The target is a GIY-YIG nuclease family protein from Alphaproteobacteria, possibly a single domain of it. The site spans several of its strands, helices and loops, and the binder is an 83-residue minibinder.

Target sequence: MTVTLEWQGPVGADRIPNDPLIFENLCQAGVYLRIKSYAGGRIVAYAGQSVSLLARFDQHLSTMLGLASPLRDEIGGEVFTGDAAARLEAYGDLNRVTALAAADVRRVRFLYALCDDYFHTEHMNLAEGLLQRRIVQRIADVENAVLAPGVIPNDVPDRWTNDFSALEDADRDLLYKLLGDDAMTLDMLPDNAV

Starting binder: PIEKFNLDKEEAKDVVRKYQREGKIKIVVYKYKKDDPDKKYYFEAYNKKKGKIKIVIEDIAERLEYDDDDDDDYEYEVQIYEL

Structure prediction before any mutation:
Amino acid sequence: MTVTLEWQGPVGADRIPNDPLIFENLCQAGVYLRIKSYAGGRIVAYAGQSVSLLARFDQHLSTMLGLASPLRDEIGGEVFTGDAAARLEAYGDLNRVTALAAADVRRVRFLYALCDDYFHTEHMNLAEGLLQRRIVQRIADVENAVLAPGVIPNDVPDRWTNDFSALEDADRDLLYKLLGDDAMTLDMLPDNAV
Amino acid sequence: PIEKFNLDKEEAKDVVRKYQREGKIKIVVYKYKKDDPDKKYYFEAYNKKKGKIKIVIEDIAERLEYDDDDDDDYEYEVQIYEL
């Protein structure tokens, strides 16, 4: 049996407020990619999951605006670390750091796949791990990677595919690059993930 | 591993941030309940630090920030490896 992740979006800081249908969909569970794109081609991607995508997306944005997250310059170099010492120092130059945060927040877009009749909430940890490992498998220039635990639920489908047909061309091309058009399979996960 | 720590969540975030800025390092984080230490969940990250890096797949400290579980119930074993 095959489960298909049906990718949608983008949703970002400048696209969230004005579409109530998007808000209704985002109150649901799913997996997502938080994407920031920079001059020169650097991409910072976060793969995650939540029982409420809206709450999680808000958490990502508020963490950046609250100076509790790394912030990057226009070419994607880290210029603010986000730790408590950096944050306390930043309060002495608030105009500069809030401009950095606002600029980096404006780069954020979320692409997501909702849980449905076939992609269940108990599958989300598995799906997150598959996405992360597929990206690392396909991208030679990965600087950092986070790989979720691979606790495999009972009776989970072996094959997982991605459908990009609802995405705009630029995001469809990006996700095709990151994830490919072939199935992700359970043998990508570690056998004994604890 | 060249270093190994058993930490709470905030300490683990500090250690991960310290090491993730160094090049050629792999970080492995195991998350487990204090009363069930054999049932571990893990995160794995590595930092290669190349000059023309096109894809970055997350800051592992940021991953820990979005952990919704009760911190008092969990410990984190952080292992540092040279690549």

Nothing here rests on binding measurements; every structure and effect is predicted. Each mutant is made from the working design, the best so far, and compared with it.

## Lys54 to Phe

Does the binder still hold onto the target as well after Lys54 to Phe? No, it is predicted to hold on less well. Lys54 lies in a binder loop and pairs its backbone with target Ile43. The mutant cannot be placed reliably on the target, so the cause stays open.

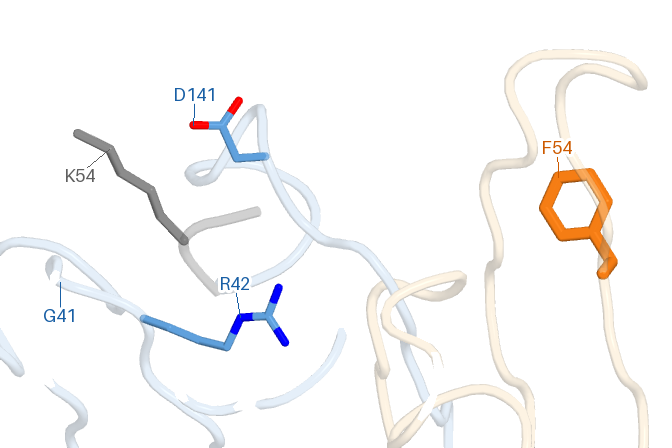
Lys54 to Phe, laid onto the earlier pose near target Gly41, Arg42 and Asp141, with the old side chain gray, the new one orange and target residues blue. Each close-up shows one of several predicted models, with close polar atoms joined by dashes; a bond that most other predictions lack is treated as absent in the text.

## Positions 17, 47, 59 and 62

How would Arg17 to Leu, Asn47 to Asp, Asp59 to His and Glu62 to Met together change engagement with the target? They weaken predicted engagement. The first three residues only graze the target, while Glu62 forms a salt bridge with target Arg34. Methionine cannot make that bridge, but the mutant's pose is uncertain and no single mutation can be blamed.

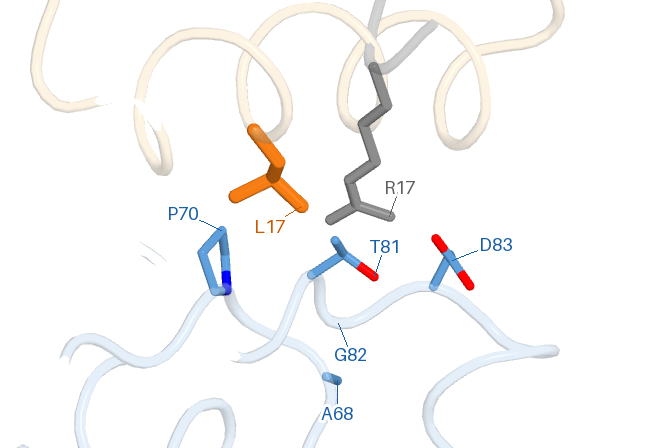
Arg17 to Leu, laid onto the earlier pose near target Ala68, Thr81, Gly82 and Asp83.

## Arg63 to Tyr

Is binding lower or higher after Arg63 to Tyr? Higher, in the prediction. Arg63, in the binder's second helix, lies against target Tyr46 and Val146 and forms a salt bridge with Glu128. Tyrosine keeps these neighbors, trades the bridge for a hydrogen bond and also reaches target Ala148. A ring with a polar tip probably suits this partly nonpolar patch. This mutant becomes the working design.

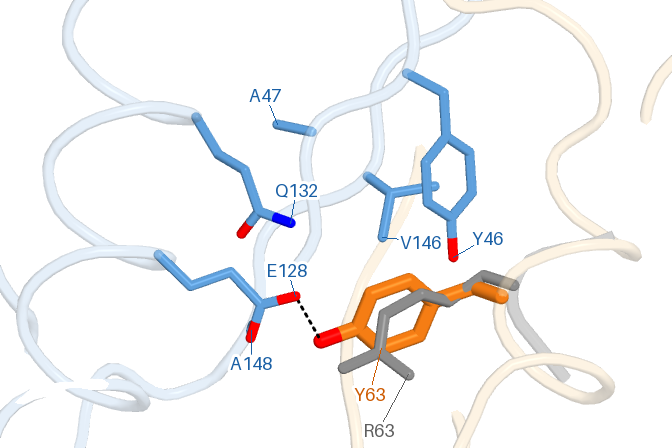
Arg63 to Tyr, with target Tyr46, Glu128, Val146 and Ala148.

## Ile53 to Gly

True or false: Ile53 to Gly makes the design a weaker binder. False, it is predicted to become stronger. Neither side of the swap offers much direct contact, but the surrounding binder loop gains some. Lys49 forms a salt bridge with target Asp141, and the backbones of Gly51 and Lys54 hydrogen-bond to target Glu143 and Asp141, respectively. Glycine's flexibility may let the loop settle closer. The mutation is kept.

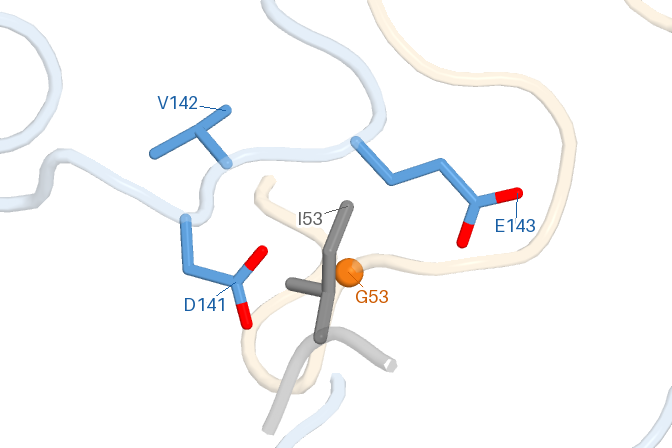
Ile53 to Gly, with target Asp141, Val142 and Glu143.

## Positions 41, 54, 55 and 57

Does the mutant with Tyr41 to Phe, Lys54 to Glu, Ile55 to Val and Ile57 to Met hold on as well as before? Yes, and it is predicted to do even better. Phe41 keeps the strand's contact with target Pro149. Glu54 retains the backbone pairing with target Ile43 and adds a salt bridge to Lys177.

Val55 touches target Val142 and Leu178 as well as the old partner, Ile139. Met57 stays against target Ile135, Val142 and Ala145 and extends to Gln132. This comparison cannot divide the credit, and all four mutations enter the working design.

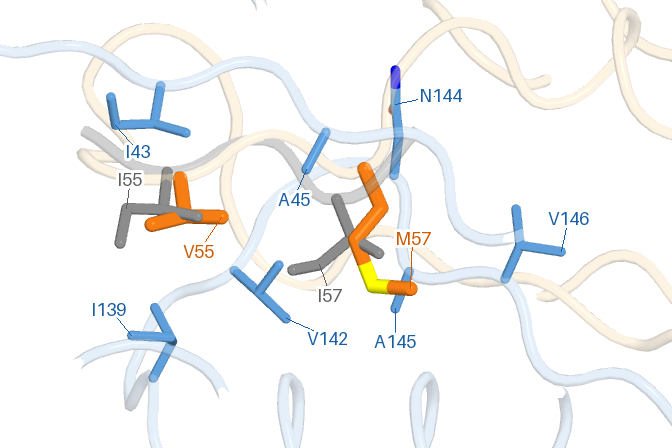
Ile57 to Met and Ile55 to Val, with target Ile139, Val142 and Ala145.

## Phe43 to Tyr

How would Phe43 to Tyr change engagement? It is expected to weaken it. Phe43, on the binder's third strand, rests on target Val146, whereas tyrosine contacts Ala148 instead. Binder Ile60 also loses touch with target Asn144. The added hydroxyl may pull the ring away from its nonpolar seat.

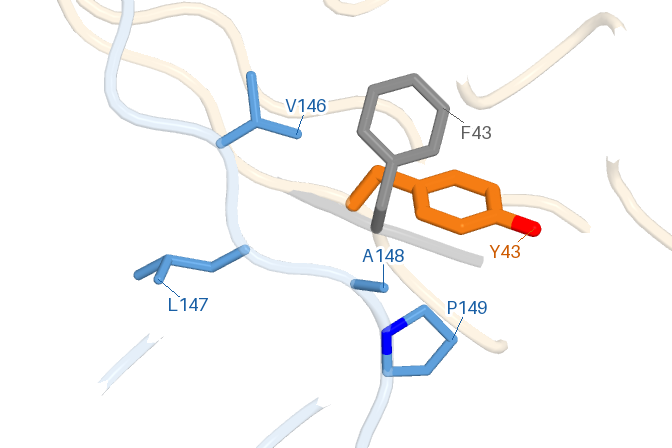
Phe43 to Tyr, with target Val146, Leu147, Ala148 and Pro149.

## Glu62 to Tyr

Is binding lower or higher after Glu62 to Tyr? The prediction is lower. This helix glutamate forms a salt bridge with target Arg34 and touches target Tyr46. Tyrosine hydrogen-bonds to target Arg34 and Ser69 and also reaches His60, but binder Phe43 leaves target Val146. The broader contact apparently does not repay these losses of charge pairing and packing.

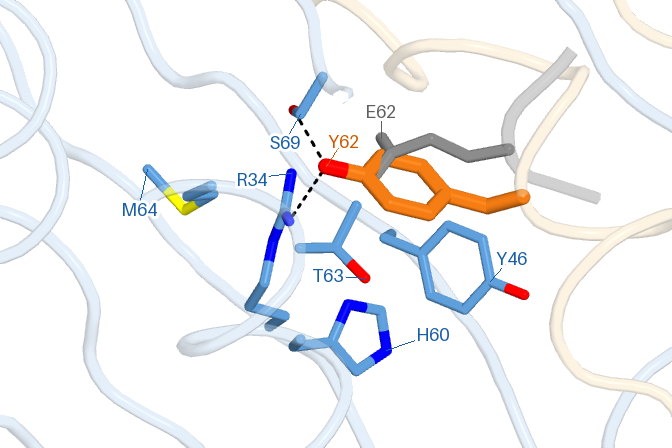
Glu62 to Tyr, with target Arg34, Tyr46, His60 and Ser69.

## Glu44 to Lys

True or false: Glu44 to Lys makes the design a weaker binder. True, according to the prediction. Glu44 lies against target Leu147, and their backbones pair. Lysine gives this up for a salt bridge with target Glu128, while binder Phe41, Phe43 and Ala45 lose their contacts with target Pro149 or Val146. The new charge pair seems to come at the cost of the strand's fit.

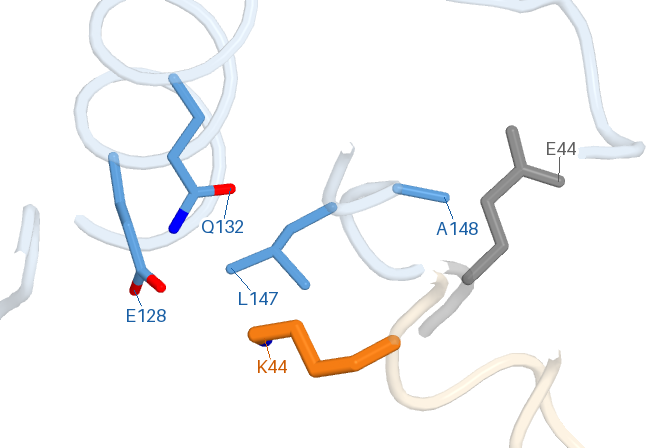
Glu44 to Lys, with the old binder laid onto the new pose, near target Glu128 and Leu147.

## Positions 41, 43, 62 and 67

Does the binder hold on as well with Phe41 to Leu, Phe43 to Asn, Glu62 to Gln and Asp67 to Phe? No, its predicted hold is far weaker. Position 41 shifts from target Pro149 to Gly150, and Asn43 only brushes Val146. Gln62 reduces the salt bridge with target Arg34 to a hydrogen bond, while position 67 stays peripheral. Lost ring packing and lost charge may both contribute.

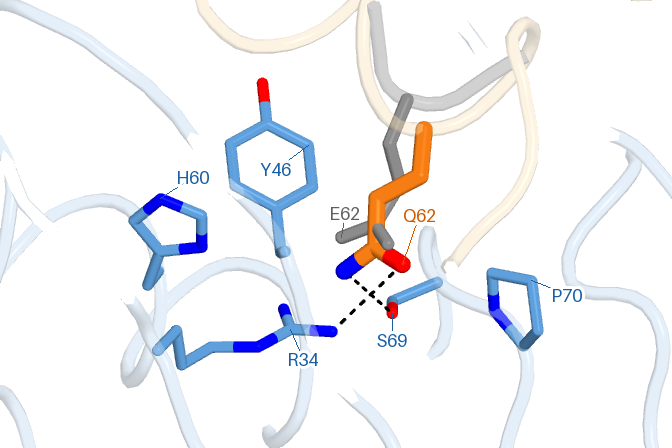
Glu62 to Gln, with target Arg34, Tyr46 and Pro70.

## Phe43 to Ser

How would Phe43 to Ser change engagement? It greatly weakens the modelled engagement. Serine is too short to replace the ring on target Val146, and binder Asn47, Glu58 and Ile60 lose contacts with target Asn144. Together with the tyrosine mutant, this suggests that the position needs a side chain that is both large and nonpolar.

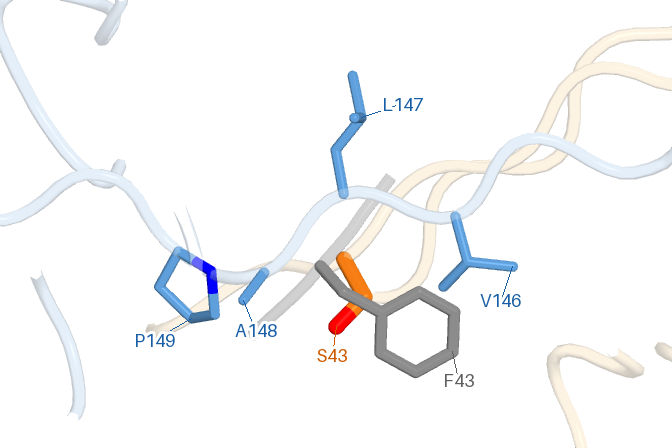
Phe43 to Ser, with target Val146, Leu147, Ala148 and Pro149.

## Tyr42 to Asn

Is binding lower or higher after Tyr42 to Asn? Lower, as computed. Both residues merely skim target Ala148 and Pro149, so the contacts do not explain the result. Tyrosine generally favors strands more than asparagine does, and it may support the binder's own fold.

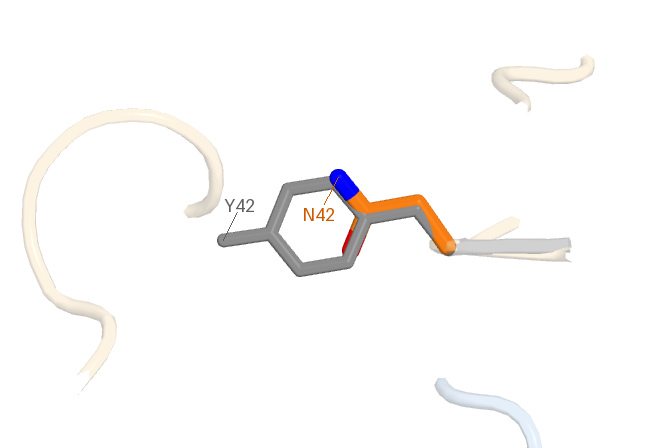
Tyr42 to Asn, with no target residue close enough to be drawn.

## Asp68 to Asn

True or false: Asp68 to Asn makes the design a weaker binder. True, it is predicted to become weaker. Asp68, in a binder loop, forms a salt bridge with target Arg56 and hydrogen-bonds to Ser50 and the Val51 backbone. Asparagine keeps only a hydrogen bond to Arg56. Since the two are similar in size, the negative charge probably matters.

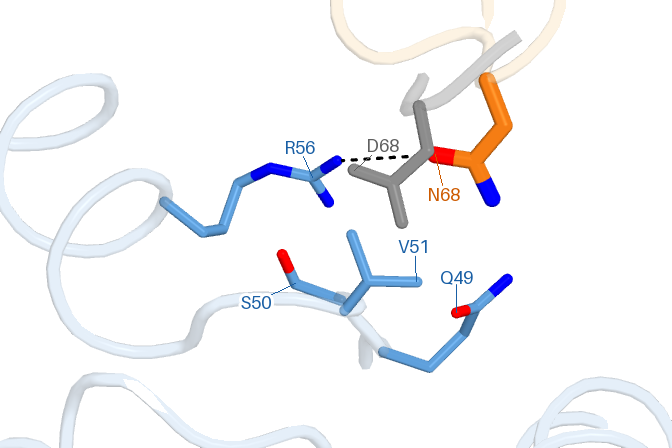
Asp68 to Asn, with target Ser50, Val51 and Arg56.

## Tyr63 to Gly

Does the Tyr63 to Gly mutant hold on as well as before? No, it is expected to hold on much less well. In the working design, Tyr63 lies against target Tyr46 and Val146 and now hydrogen-bonds to Gln132. Glycine leaves only a faint contact with target Tyr46. It likely empties the patch and may also loosen the binder's helix.

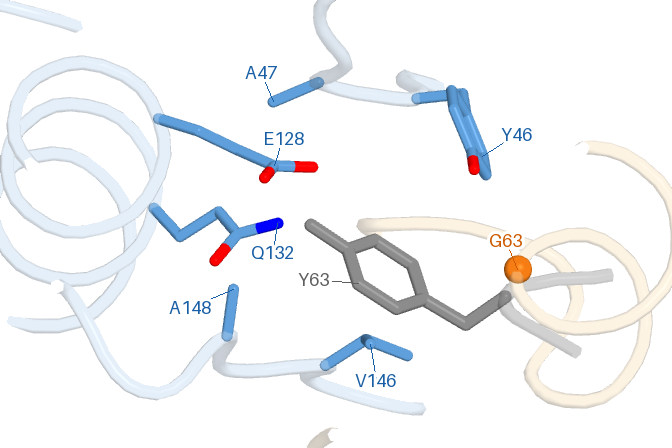
Tyr63 to Gly, with target Tyr46, Gln132 and Val146.

## Tyr66 to Gln

How would Tyr66 to Gln change engagement? Predicted engagement weakens. This loop tyrosine nestles among target Tyr46, Arg56, Gln59, His60 and Thr63. Glutamine reaches only Tyr46 and His60, which suggests that a broad ring fills the space better than a slender polar chain.

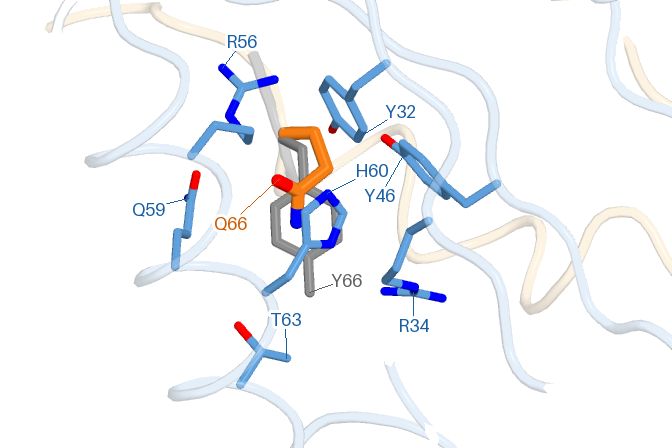
Tyr66 to Gln, with target Tyr46, Arg56, Gln59, His60 and Thr63.

## Met57 to Ile

Is binding lower or higher after Met57 to Ile? It is predicted to be much lower. Restoring isoleucine keeps the contacts with target Ile135, Val142 and Ala145, but exchanges Gln132 for Asn144. The backbones of binder Lys52 and Gly53 also lose their hydrogen bonds to target Glu143. In this setting, methionine's longer, unbranched chain appears to fit better and help position the loop.

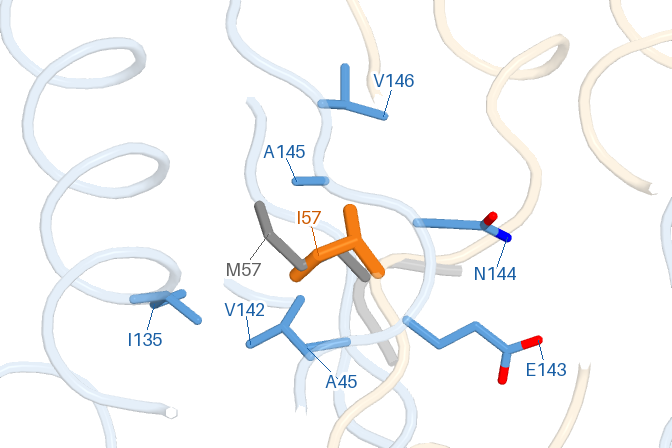
Met57 to Ile, with target Ile135, Val142, Asn144 and Ala145.

## Asp68 to His

True or false: Asp68 to His makes the design a weaker binder. True, predicted binding falls. Histidine makes only glancing contact with target Arg56 and loses the hydrogen bonds to Ser50 and Val51. As with asparagine, a side chain lacking negative charge seems unable to hold this polar cluster.

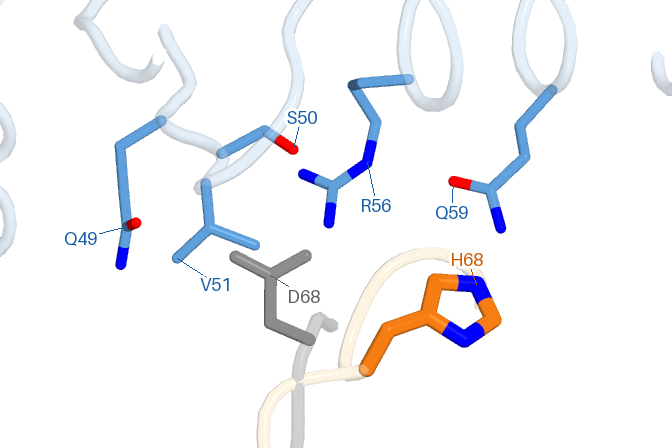
Asp68 to His, with target Ser50, Val51 and Arg56.

## What the target wants

The best design carries Tyr41 to Phe, Ile53 to Gly, Lys54 to Glu, Ile55 to Val, Ile57 to Met and Arg63 to Tyr. It is predicted to bind far better than the starting binder, and its interface is modelled with confidence.

Final binder: PIEKFNLDKEEAKDVVRKYQREGKIKIVVYKYKKDDPDKKFYFEAYNKKKGKGEVVMEDIAEYLEYDDDDDDDYEYEVQIYEL

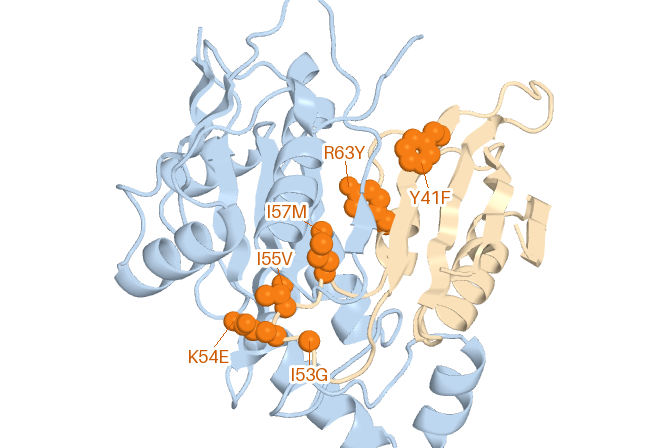
The final complex, with the target pale blue, the binder pale orange and side chains that differ from the start as orange spheres.

The predictions favor a binder that pairs its backbone with target Ile43, Ala45, Glu143, Ala145 and Leu147, with a flexible Gly53 in the loop. Around that frame they favor binder Phe43 and Tyr63 on target Val146, Tyr66 near target His60, and the long, nonpolar Met57 against target Ile135 and Val142. Phe41, Glu54 and Val55 belong to the best design, but their benefit is seen only as part of a group.

They also favor acidic side chains facing the target's arginines, with binder Glu62 at Arg34 and Asp68 at Arg56. The changes to avoid are removing those charges, reversing the charge at binder position 44, replacing the rings at 42, 43, 63 or 66 with small or polar residues, adding a hydroxyl to Phe43, returning to isoleucine at 57, and placing phenylalanine at 54.